Substitutions at the interface of an antibody Fv and an RMI1 domain protein

The target is a RecQ mediated genome instability protein 1 (RMI1) N-terminal domain-containing protein from Saprolegniaceae, possibly a single domain of it. All structures and outcomes here are computed, not measured, with each predicted complex scored at its interface.

Target sequence: MQGLSVSTTRKLFACQLVACQAIPESRSKYTYRGVDLTRAWVQGVIVATEASPQRIALDDGTGIIWVHVENVLKNTRSLSLPIGAYVMVIGPPTGREMLQAHQVMPLSVGREALWWLEVAEYWHLLVPPVIELE

Starting Fv: VH: QVQLVQSGAEVKKPGASVKVSCKASGYTDDINAIHWVRQAPGQGLEWMGWILLNDDRTNYAQKVQGRVTMTADTSTSTAYMDLRSLRSDDTAVYYCARLRILLGAHVWGQGTTVTVSS VL: DIVMTQTPLSLSVTPGQPASISCKSSQSVVYLGIFTLLYWYLQKPGQPPQLLIYEASKRHSGVPDRFSGSGSGTDFTLKISRVEAEDVGIYYCMQYKYGRATFGQGTKVEIK

In silico complex, binder last:
């Protein structure tokens, strides 16, 4: 029986994507501290856009990453991604600072602080502490 | 809001296995891990481990390491706890839970009674 | 794993009087230098545990203000300023540092 793998989606800060490491022999696979980043879930404010190729820059307060959005915009004509919008993006990393969007969703501006807590909650499970200070 | 609903009571003989399910419903997009906690009759709460709902990563308590397997079905938002080589001291109520570090949105299932007797 | 030690293990309280439960951890439950991962639960008979206090001192929604949590580092206290009949049950402290939860032994609170 061929197993169908459900894509694992990792909640991330931008700084984690910036610090990720390419897996040797594969430019399309990345890890962060030993955890695979097959699909990233990021949220941030659009701070820049590009027309060719169609990309947006997201700033979540920890760093800035770029997102390819051409396919999403082709598939959703009513989707608007202006500078200043707060958005969710889901898709695979295509570089240390780059995602290919499979999904983009505008969110209310008030969700940003809660997202920081959600990412911290998520990674609290995955990365053991290195040093305790008291 | 998230709700956790567990499978029904089980009666097992020593040496058998039990598999308890925990279905998450409501707003499940922000569930990270489902924890399992058991409570023997008249005893305190004992953490058994967790599984990430969207991935196969697990973390088990040392006491049950080697006898427990936790799995998840992300398409149905359901976590499973399989405990093998049952002993009479595995008789307990088994809870699933979603725990948080920075917010007070802890949610517990109703509990599943597992009785191990010959 | 971090060991959580509660005292007393049993408390018999006259209605309307205060109660105090101590919880001590074997090591600090502070995460990232600023978050105290210490929680208090009440378990009433036949029910799953109910969250009372998160982050050592923050009351969960709907918890009466007669419940208060305090402490830092390794020493924590839950206080009930005036015990009522509905407060009867077993109280647990829990830590959740390193993604691994551990509980105190429980403190049974009864009305005299």
């Amino acid at each position: 029986m061929q197993g169908l793998s459900v894509s694992t989606t990792r909640k991330l800060f931008a700084c984690q994507l910036v610090a990720c490491q390419a897996i040797p022999e594969s430019r399309s696979k990345y890890t962060y501290r030993g955890v695979d980043l097959t699909r990233a879930w990021v949220q941030g404010v659009i701070v820049a856009t590009e027309a060719s190729p169609q990309r947006i820059a997201l700033d979540d307060g920890t760093g800035i990453i770029w997102v390819h959005v051409e396919n999403v915009l082709k598939n959703t004509r009513s989707l608007s991604l202006p500078i200043g919008a707060y958005v969710m993006v889901i898709g695979p990393p295509t570089g240390r600072e780059m995602l290919q969007a499979h999904q983009v969703m505008p969110l209310s501006v008030g969700r940003e602080a809660l997202w920081w807590l959600e990412v911290a909650e998520y990674w609290h499970l995955l990365v053991p502490p290195v040093i305790e200070l008291e | 809001q998230v709700q956790l609903v567990q499978s029904g009571a089980e009666v097992k003989k020593p040496g058998a296995s039990v598999k308890v399910s925990c279905k998450a419903s409501g707003y499940t997009d922000d569930i990270n891990a489902i924890h399992w906690v058991r409570q023997a009759p008249g005893q305190g709460l004992e953490w058994m481990g967790w599984i990430l709902l969207n991935d196969d990563r697990t973390n088990y308590a040392q006491k049950v390491q080697g006898r427990v397997t936790m799995t998840a079905d992300t398409s149905t938002s359901t976590a499973y706890m399989d405990l093998r080589s049952l002993r009479s001291d595995d008789t307990a109520v088994y809870y699933c839970a979603r725990l948080r570090i920075l917010l007070g949105a802890h949610v517990w299932g109703q509990g599943t009674t597992v009785t191990v007797s010959s | 794993d971090i060991v959580m030690t509660q005292t007393p293990l049993s408390l018999s309280v006259t209605p309307g009087q205060p109660a105090s439960i101590s919880c001590k951890s074997s090591q600090s439950v502070v995460y990232l230098g600023i978050f105290t991962l210490l929680y208090w639960y009440l378990q009433k008979p036949g029910q799953p545990p109910q969250l009372l206090i998160y982050e050592a001192s923050k009351r969960h929604s709907g918890v009466p203000d007669r419940f208060s949590g305090s402490g830092s580092g390794t020493d924590f206290t839950l206080k009930i300023s005036r015990v009522e009949a509905e407060d009867v049950g077993i109280y647990y402290c829990m830590q959740y540092k390193y993604g691994r939860a551990t509980f105190g032994q429980g403190t049974k609170v009864e009305i005299k």

Residues are numbered sequentially along each chain, not by an antibody scheme. The starting Fv sits on a helical stretch of the target around Leu117 to Leu126. In CDR-H3, heavy-chain Arg100 forms salt bridges with target Glu118 and Glu121, while heavy-chain Leu102 and Leu103 cover target Leu117. CDR-H2 rests on target Leu125 and Leu126 and reaches the loop residues Thr8 and Arg10. The light chain gathers around target His124.

1. Heavy-chain p.Leu103Phe is combined with light-chain p.Lys97Leu, and computed binding goes up. In CDR-H3, the new ring meets target Leu114, where leucine met Leu117. In CDR-L3, Leu97 gives up a salt bridge to target Glu132 and only grazes His124. Light-chain Phe35 now covers target Leu117, and light-chain Tyr31 hydrogen-bonds to the backbone of target Ala120. Broader nonpolar coverage may outweigh the lost charge pair, though neither substitution can be credited alone. This variant becomes the running best.

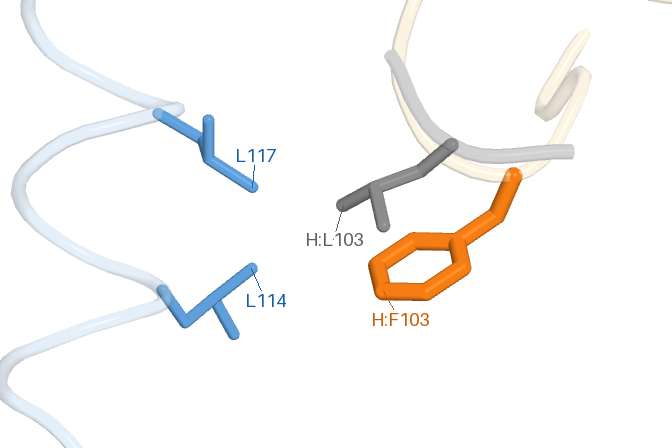
Heavy-chain p.Leu103Phe beside target Leu114 and Leu117, with the old side chain gray, the new one orange and target residues blue. Only one of the repeated predictions is pictured each time, with dashes for its possible hydrogen bonds; the text follows the consensus of the predictions, so the two can differ.

2. With light-chain p.Phe35Tyr and p.Gly99Leu, the modelled interaction gets much weaker. Previously, Phe35 in CDR-L1 lay against target Leu117, and Gly99 in CDR-L3 made a backbone hydrogen bond to target His124. The variant cannot be placed reliably, so no contacts show whether the hydroxyl or the added bulk is responsible. Neither is kept.

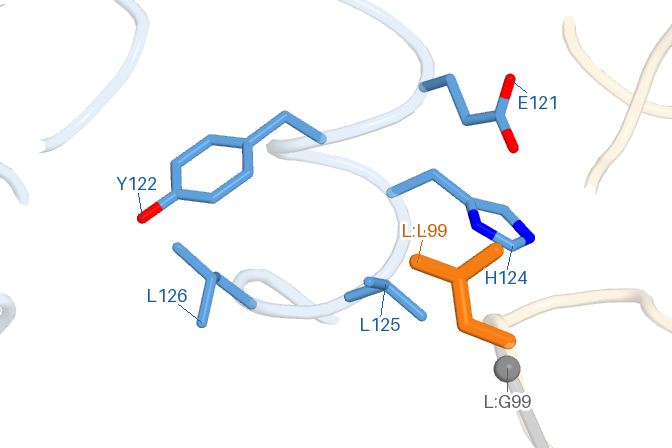
Light-chain p.Gly99Leu, overlaid on the earlier pose near target His124, Leu125 and Leu126.

3. The variant carrying heavy-chain p.Trp50Met and p.Asp55Glu is far inferior by the score. In the running best, these CDR-H2 residues respectively cover target Leu125 and pair with target Arg10. Losing the broad indole or lengthening the acid could spoil that fit, but no dependable pose emerges to confirm either idea. The running best stands.

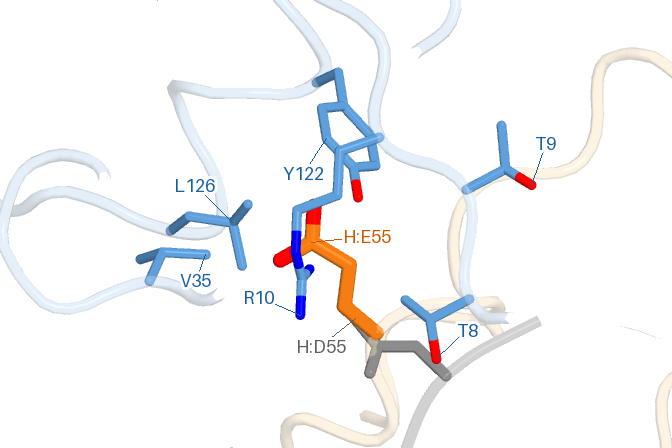
Heavy-chain p.Asp55Glu, overlaid on the earlier pose near target Thr8, Arg10 and Tyr122.

4. Computed binding goes down with heavy-chain p.Leu102Glu and light-chain p.Tyr31Phe. Glu102 retains contact with target Leu117 and a backbone hydrogen bond to Glu121, but brings negative charge to an acidic patch. Phe31 touches target Ala120 and His124 but lacks the hydroxyl to bond with Ala120. The pose shifts, and heavy-chain Arg100 loses its salt bridge to target Glu118. Either substitution could contribute, and both are dropped.

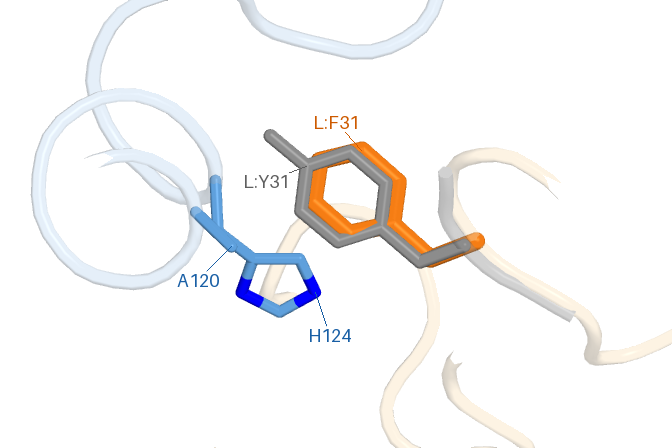
Light-chain p.Tyr31Phe beside target Ala120 and His124, with the old binder overlaid on the new pose.

5. Heavy-chain p.Phe103Tyr, made alone, weakens the modelled interaction. The ring exchanges its contact with target Leu114 for one with Leu117. Since only a hydroxyl is added, a reasonable inference is that this leucine patch prefers a nonpolar ring. Phe103 stays.

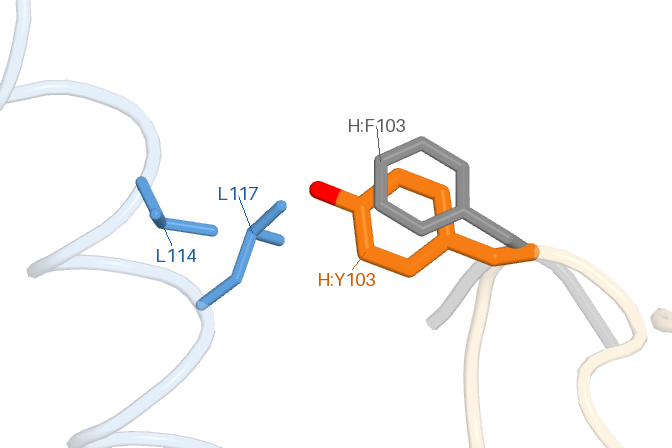
Heavy-chain p.Phe103Tyr beside target Leu114 and Leu117, with the old binder overlaid on the new pose.

6. Light-chain p.Tyr31Ile and p.Gly99Ala give a variant that is inferior by the score. Ile31 still touches target His124 but loses the hydrogen bond to Ala120. Ala99 meets target Leu125 in place of glycine's backbone bond to His124. The Fv shifts, gaining some heavy-chain packing but breaking the salt bridge between heavy-chain Asp55 and target Arg10. The new packing apparently fails to repay the lost polar contacts, and the pair is discarded.

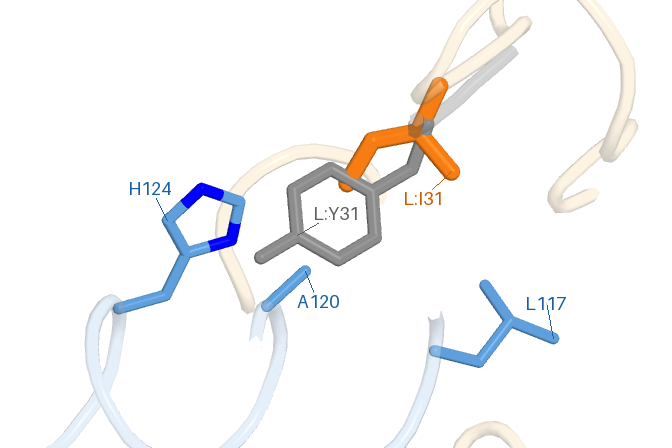
Light-chain p.Tyr31Ile beside target Leu117, Ala120 and His124, with the old binder overlaid on the new pose.

7. When heavy-chain p.Arg57Ser accompanies light-chain p.Leu32Lys, computed binding goes down sharply. Arg57 in CDR-H2 lay near the like charge of target Arg10, but also bonded to the backbone of Gly34 and touched Val35. Leu32 in CDR-L1 only brushed target Ala120. Serine may sacrifice useful reach in removing the repulsion, although the pose is too uncertain to assign a cause. Neither substitution is carried forward.

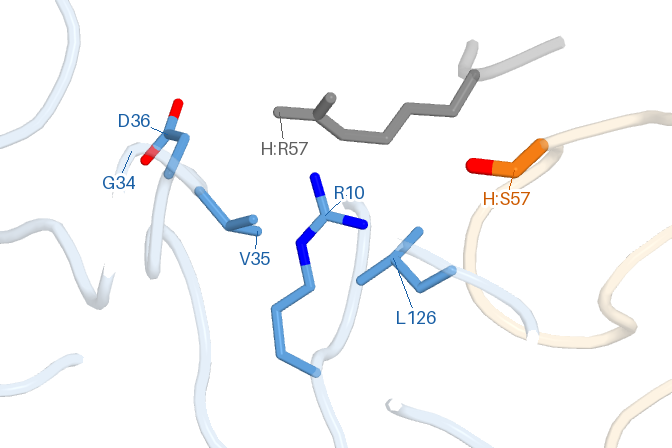
Heavy-chain p.Arg57Ser with target Arg10, Gly34, Val35 and Asp36.

8. Heavy-chain p.Asp55Leu with light-chain p.Tyr98Met makes the modelled interaction far weaker. Leucine cannot reproduce the salt bridge from Asp55 to target Arg10, and methionine removes a CDR-L3 ring that lay against target Pro128 and Pro129. Either loss might matter, but the prediction settles on no trustworthy arrangement. The running best is unchanged.

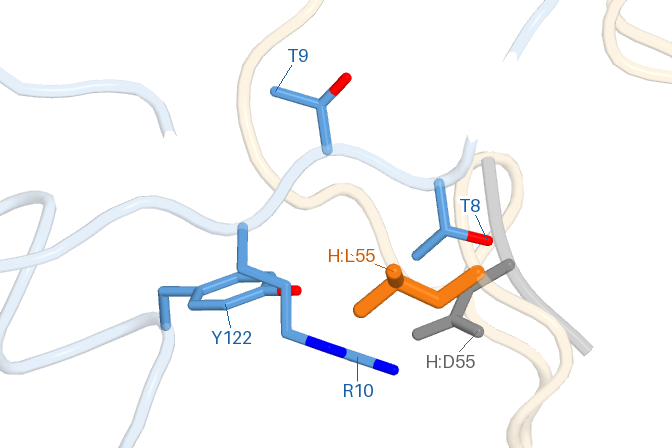
Heavy-chain p.Asp55Leu, overlaid on the earlier pose near target Thr8, Arg10 and Tyr122.

9. The single substitution light-chain p.Tyr96Phe is superior by the score. Both versions of this CDR-L3 residue rest against target His124 and make a backbone hydrogen bond to it, so the contacts do not explain the gain. The hydroxyl appears dispensable here, and Phe96 joins the running best.

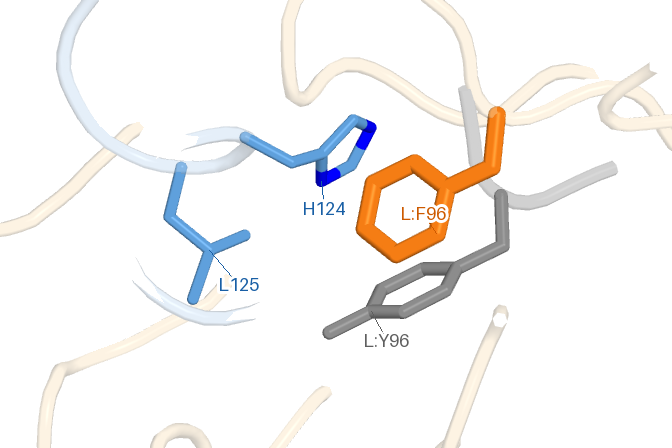
Light-chain p.Tyr96Phe beside target His124 and Leu125.

10. With heavy-chain p.Leu53Ile and light-chain p.Gly99Lys, the modelled interaction gets stronger. Position 53 in CDR-H2 has no persistent target contact before or after. Gly99, by now only skimming target His124 and Leu125, gives way to a lysine that hydrogen-bonds to the backbone of Leu126. A long, positive donor plausibly suits the exposed carbonyls at a helix end, although its effect is not isolated. Light-chain Leu32 also gains packing against target Ala120, and light-chain Leu97 a backbone bond to target His124. Both substitutions are kept.

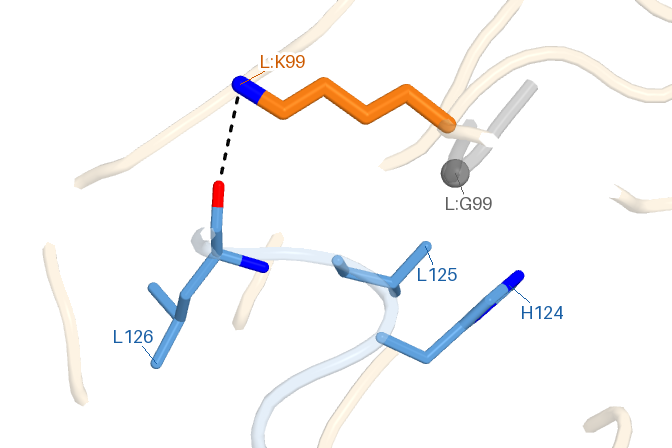
Light-chain p.Gly99Lys beside target His124, Leu125 and Leu126.

11. Light-chain p.Leu32His and p.Tyr98Pro send computed binding steeply down. Leu32 had packed against target Ala120 and Pro129, while Tyr98 no longer held a steady contact. Histidine may be too polar for that patch, or proline may distort CDR-L3; without a reliable pose, both remain conjectures. The variant is set aside.

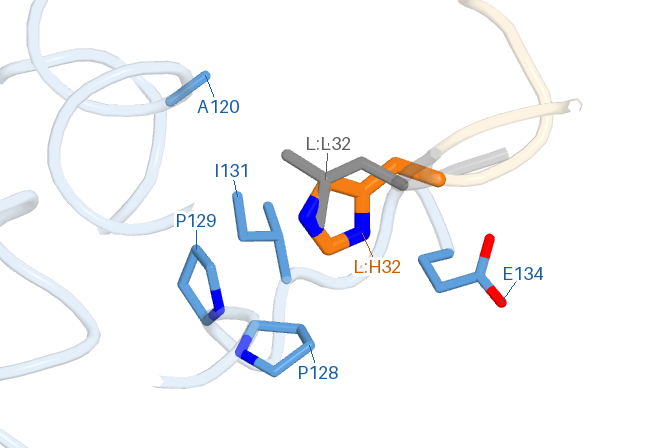
Light-chain p.Leu32His, overlaid on the earlier pose near target Ala120, Pro128 and Pro129.

12. Light-chain p.Tyr31Ile, now made alone, is far inferior by the score. Tyrosine packed against target Ala120 and His124 and hydrogen-bonded to the backbone of each. Isoleucine keeps only the His124 packing. As the pose moves, heavy-chain Leu102 and light-chain Leu32 both lose target Ala120. The ring and hydroxyl together seem to hold neighboring residues in register, and Tyr31 is retained.

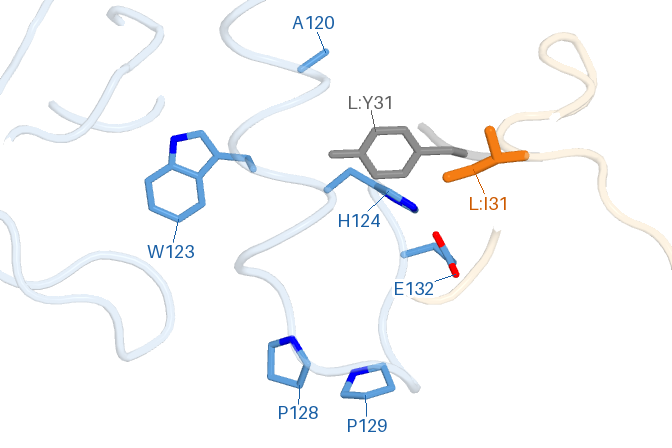
Light-chain p.Tyr31Ile with target Ala120, Trp123, His124 and Pro129.

13. Pairing heavy-chain p.Phe103Tyr with light-chain p.Leu32Asp leaves the modelled interaction much weaker. Phe103, which by now lies along target Leu117, Glu118 and Glu121, becomes a tyrosine touching Leu114 and Leu117. Asp32 loses leucine's contacts with target Ala120 and Pro129. The shifted Fv gains a salt bridge from heavy-chain Asp29 to target Arg111, but loses the bond from heavy-chain Asn54 to target Thr8. Variant 5 suggests that tyrosine bears some of the cost, and a charge at a nonpolar patch may add more. Both are rejected.

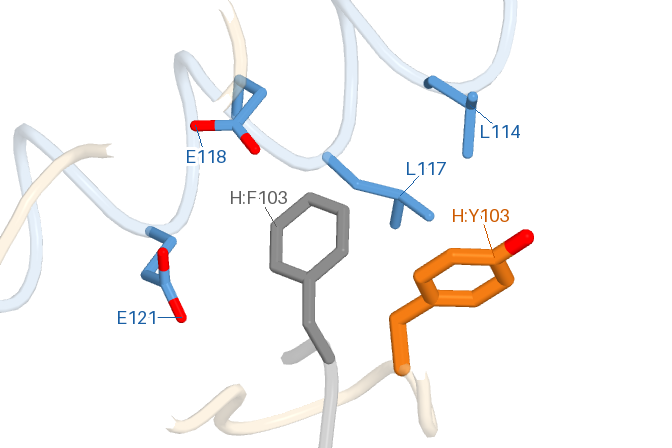
Heavy-chain p.Phe103Tyr with target Leu114, Leu117, Glu118 and Glu121.

14. Computed binding goes far down with heavy-chain p.Asp55Lys. Aspartate paired with target Arg10 despite the nearby negative Asp36, whereas lysine lies against Leu126. The pose shifts, and heavy-chain Asn54 and Arg100 lose their respective links to target Thr8 and Glu118. The Arg10 salt bridge probably helps to position CDR-H2, and Asp55 remains.

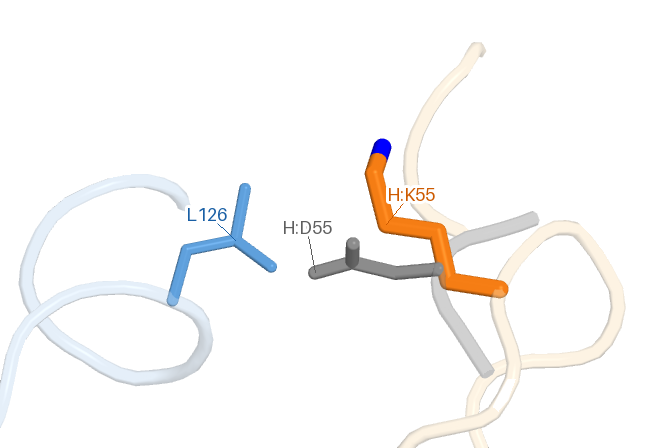
Heavy-chain p.Asp55Lys beside target Leu126, with the old binder overlaid on the new pose.

The overall best is variant 10, which carries heavy-chain p.Leu53Ile and p.Leu103Phe with light-chain p.Tyr96Phe, p.Lys97Leu and p.Gly99Lys. It is far superior to the start by the score, and its interface is predicted with confidence.

Final Fv: VH: QVQLVQSGAEVKKPGASVKVSCKASGYTDDINAIHWVRQAPGQGLEWMGWILINDDRTNYAQKVQGRVTMTADTSTSTAYMDLRSLRSDDTAVYYCARLRILFGAHVWGQGTTVTVSS VL: DIVMTQTPLSLSVTPGQPASISCKSSQSVVYLGIFTLLYWYLQKPGQPPQLLIYEASKRHSGVPDRFSGSGSGTDFTLKISRVEAEDVGIYYCMQFLYKRATFGQGTKVEIK

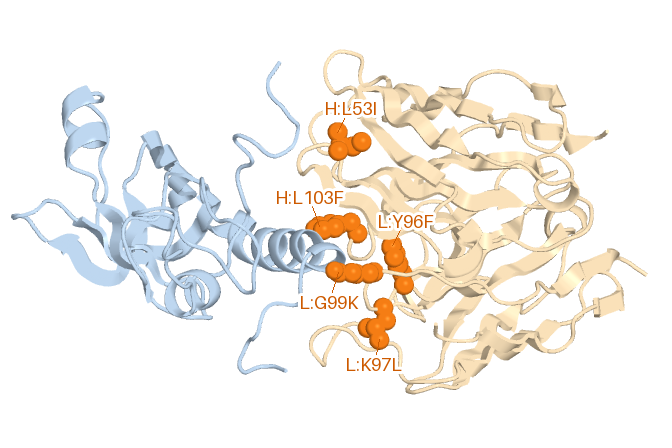
The final complex, with the target pale blue, the binder pale orange and side chains that differ from the start as orange spheres.

Against this target, the predictions favor nonpolar coverage of the helix, held in place by polar anchors. In the heavy chain, Arg100 pairs with target Glu118 and Glu121, while Ile101, Leu102 and Phe103 cover the helix from Leu117 to His124. Heavy-chain Trp50 and Leu52 supply hydrophobic bulk at the helix end, and a short acid at heavy-chain position 55 meets target Arg10. In the light chain, the predictions favor Tyr31 for its bonds to the target backbone, nonpolar Leu32 and Phe35 beside it, Phe96 against target His124, and, less certainly, Lys99 reaching target Leu126.

The clearest things to avoid, each tested alone, are a positive charge at heavy-chain position 55, a hydroxyl on heavy-chain Phe103 and isoleucine in place of light-chain Tyr31. Paired substitutions also caution against polar residues at light-chain position 32 and an acid at heavy-chain position 102.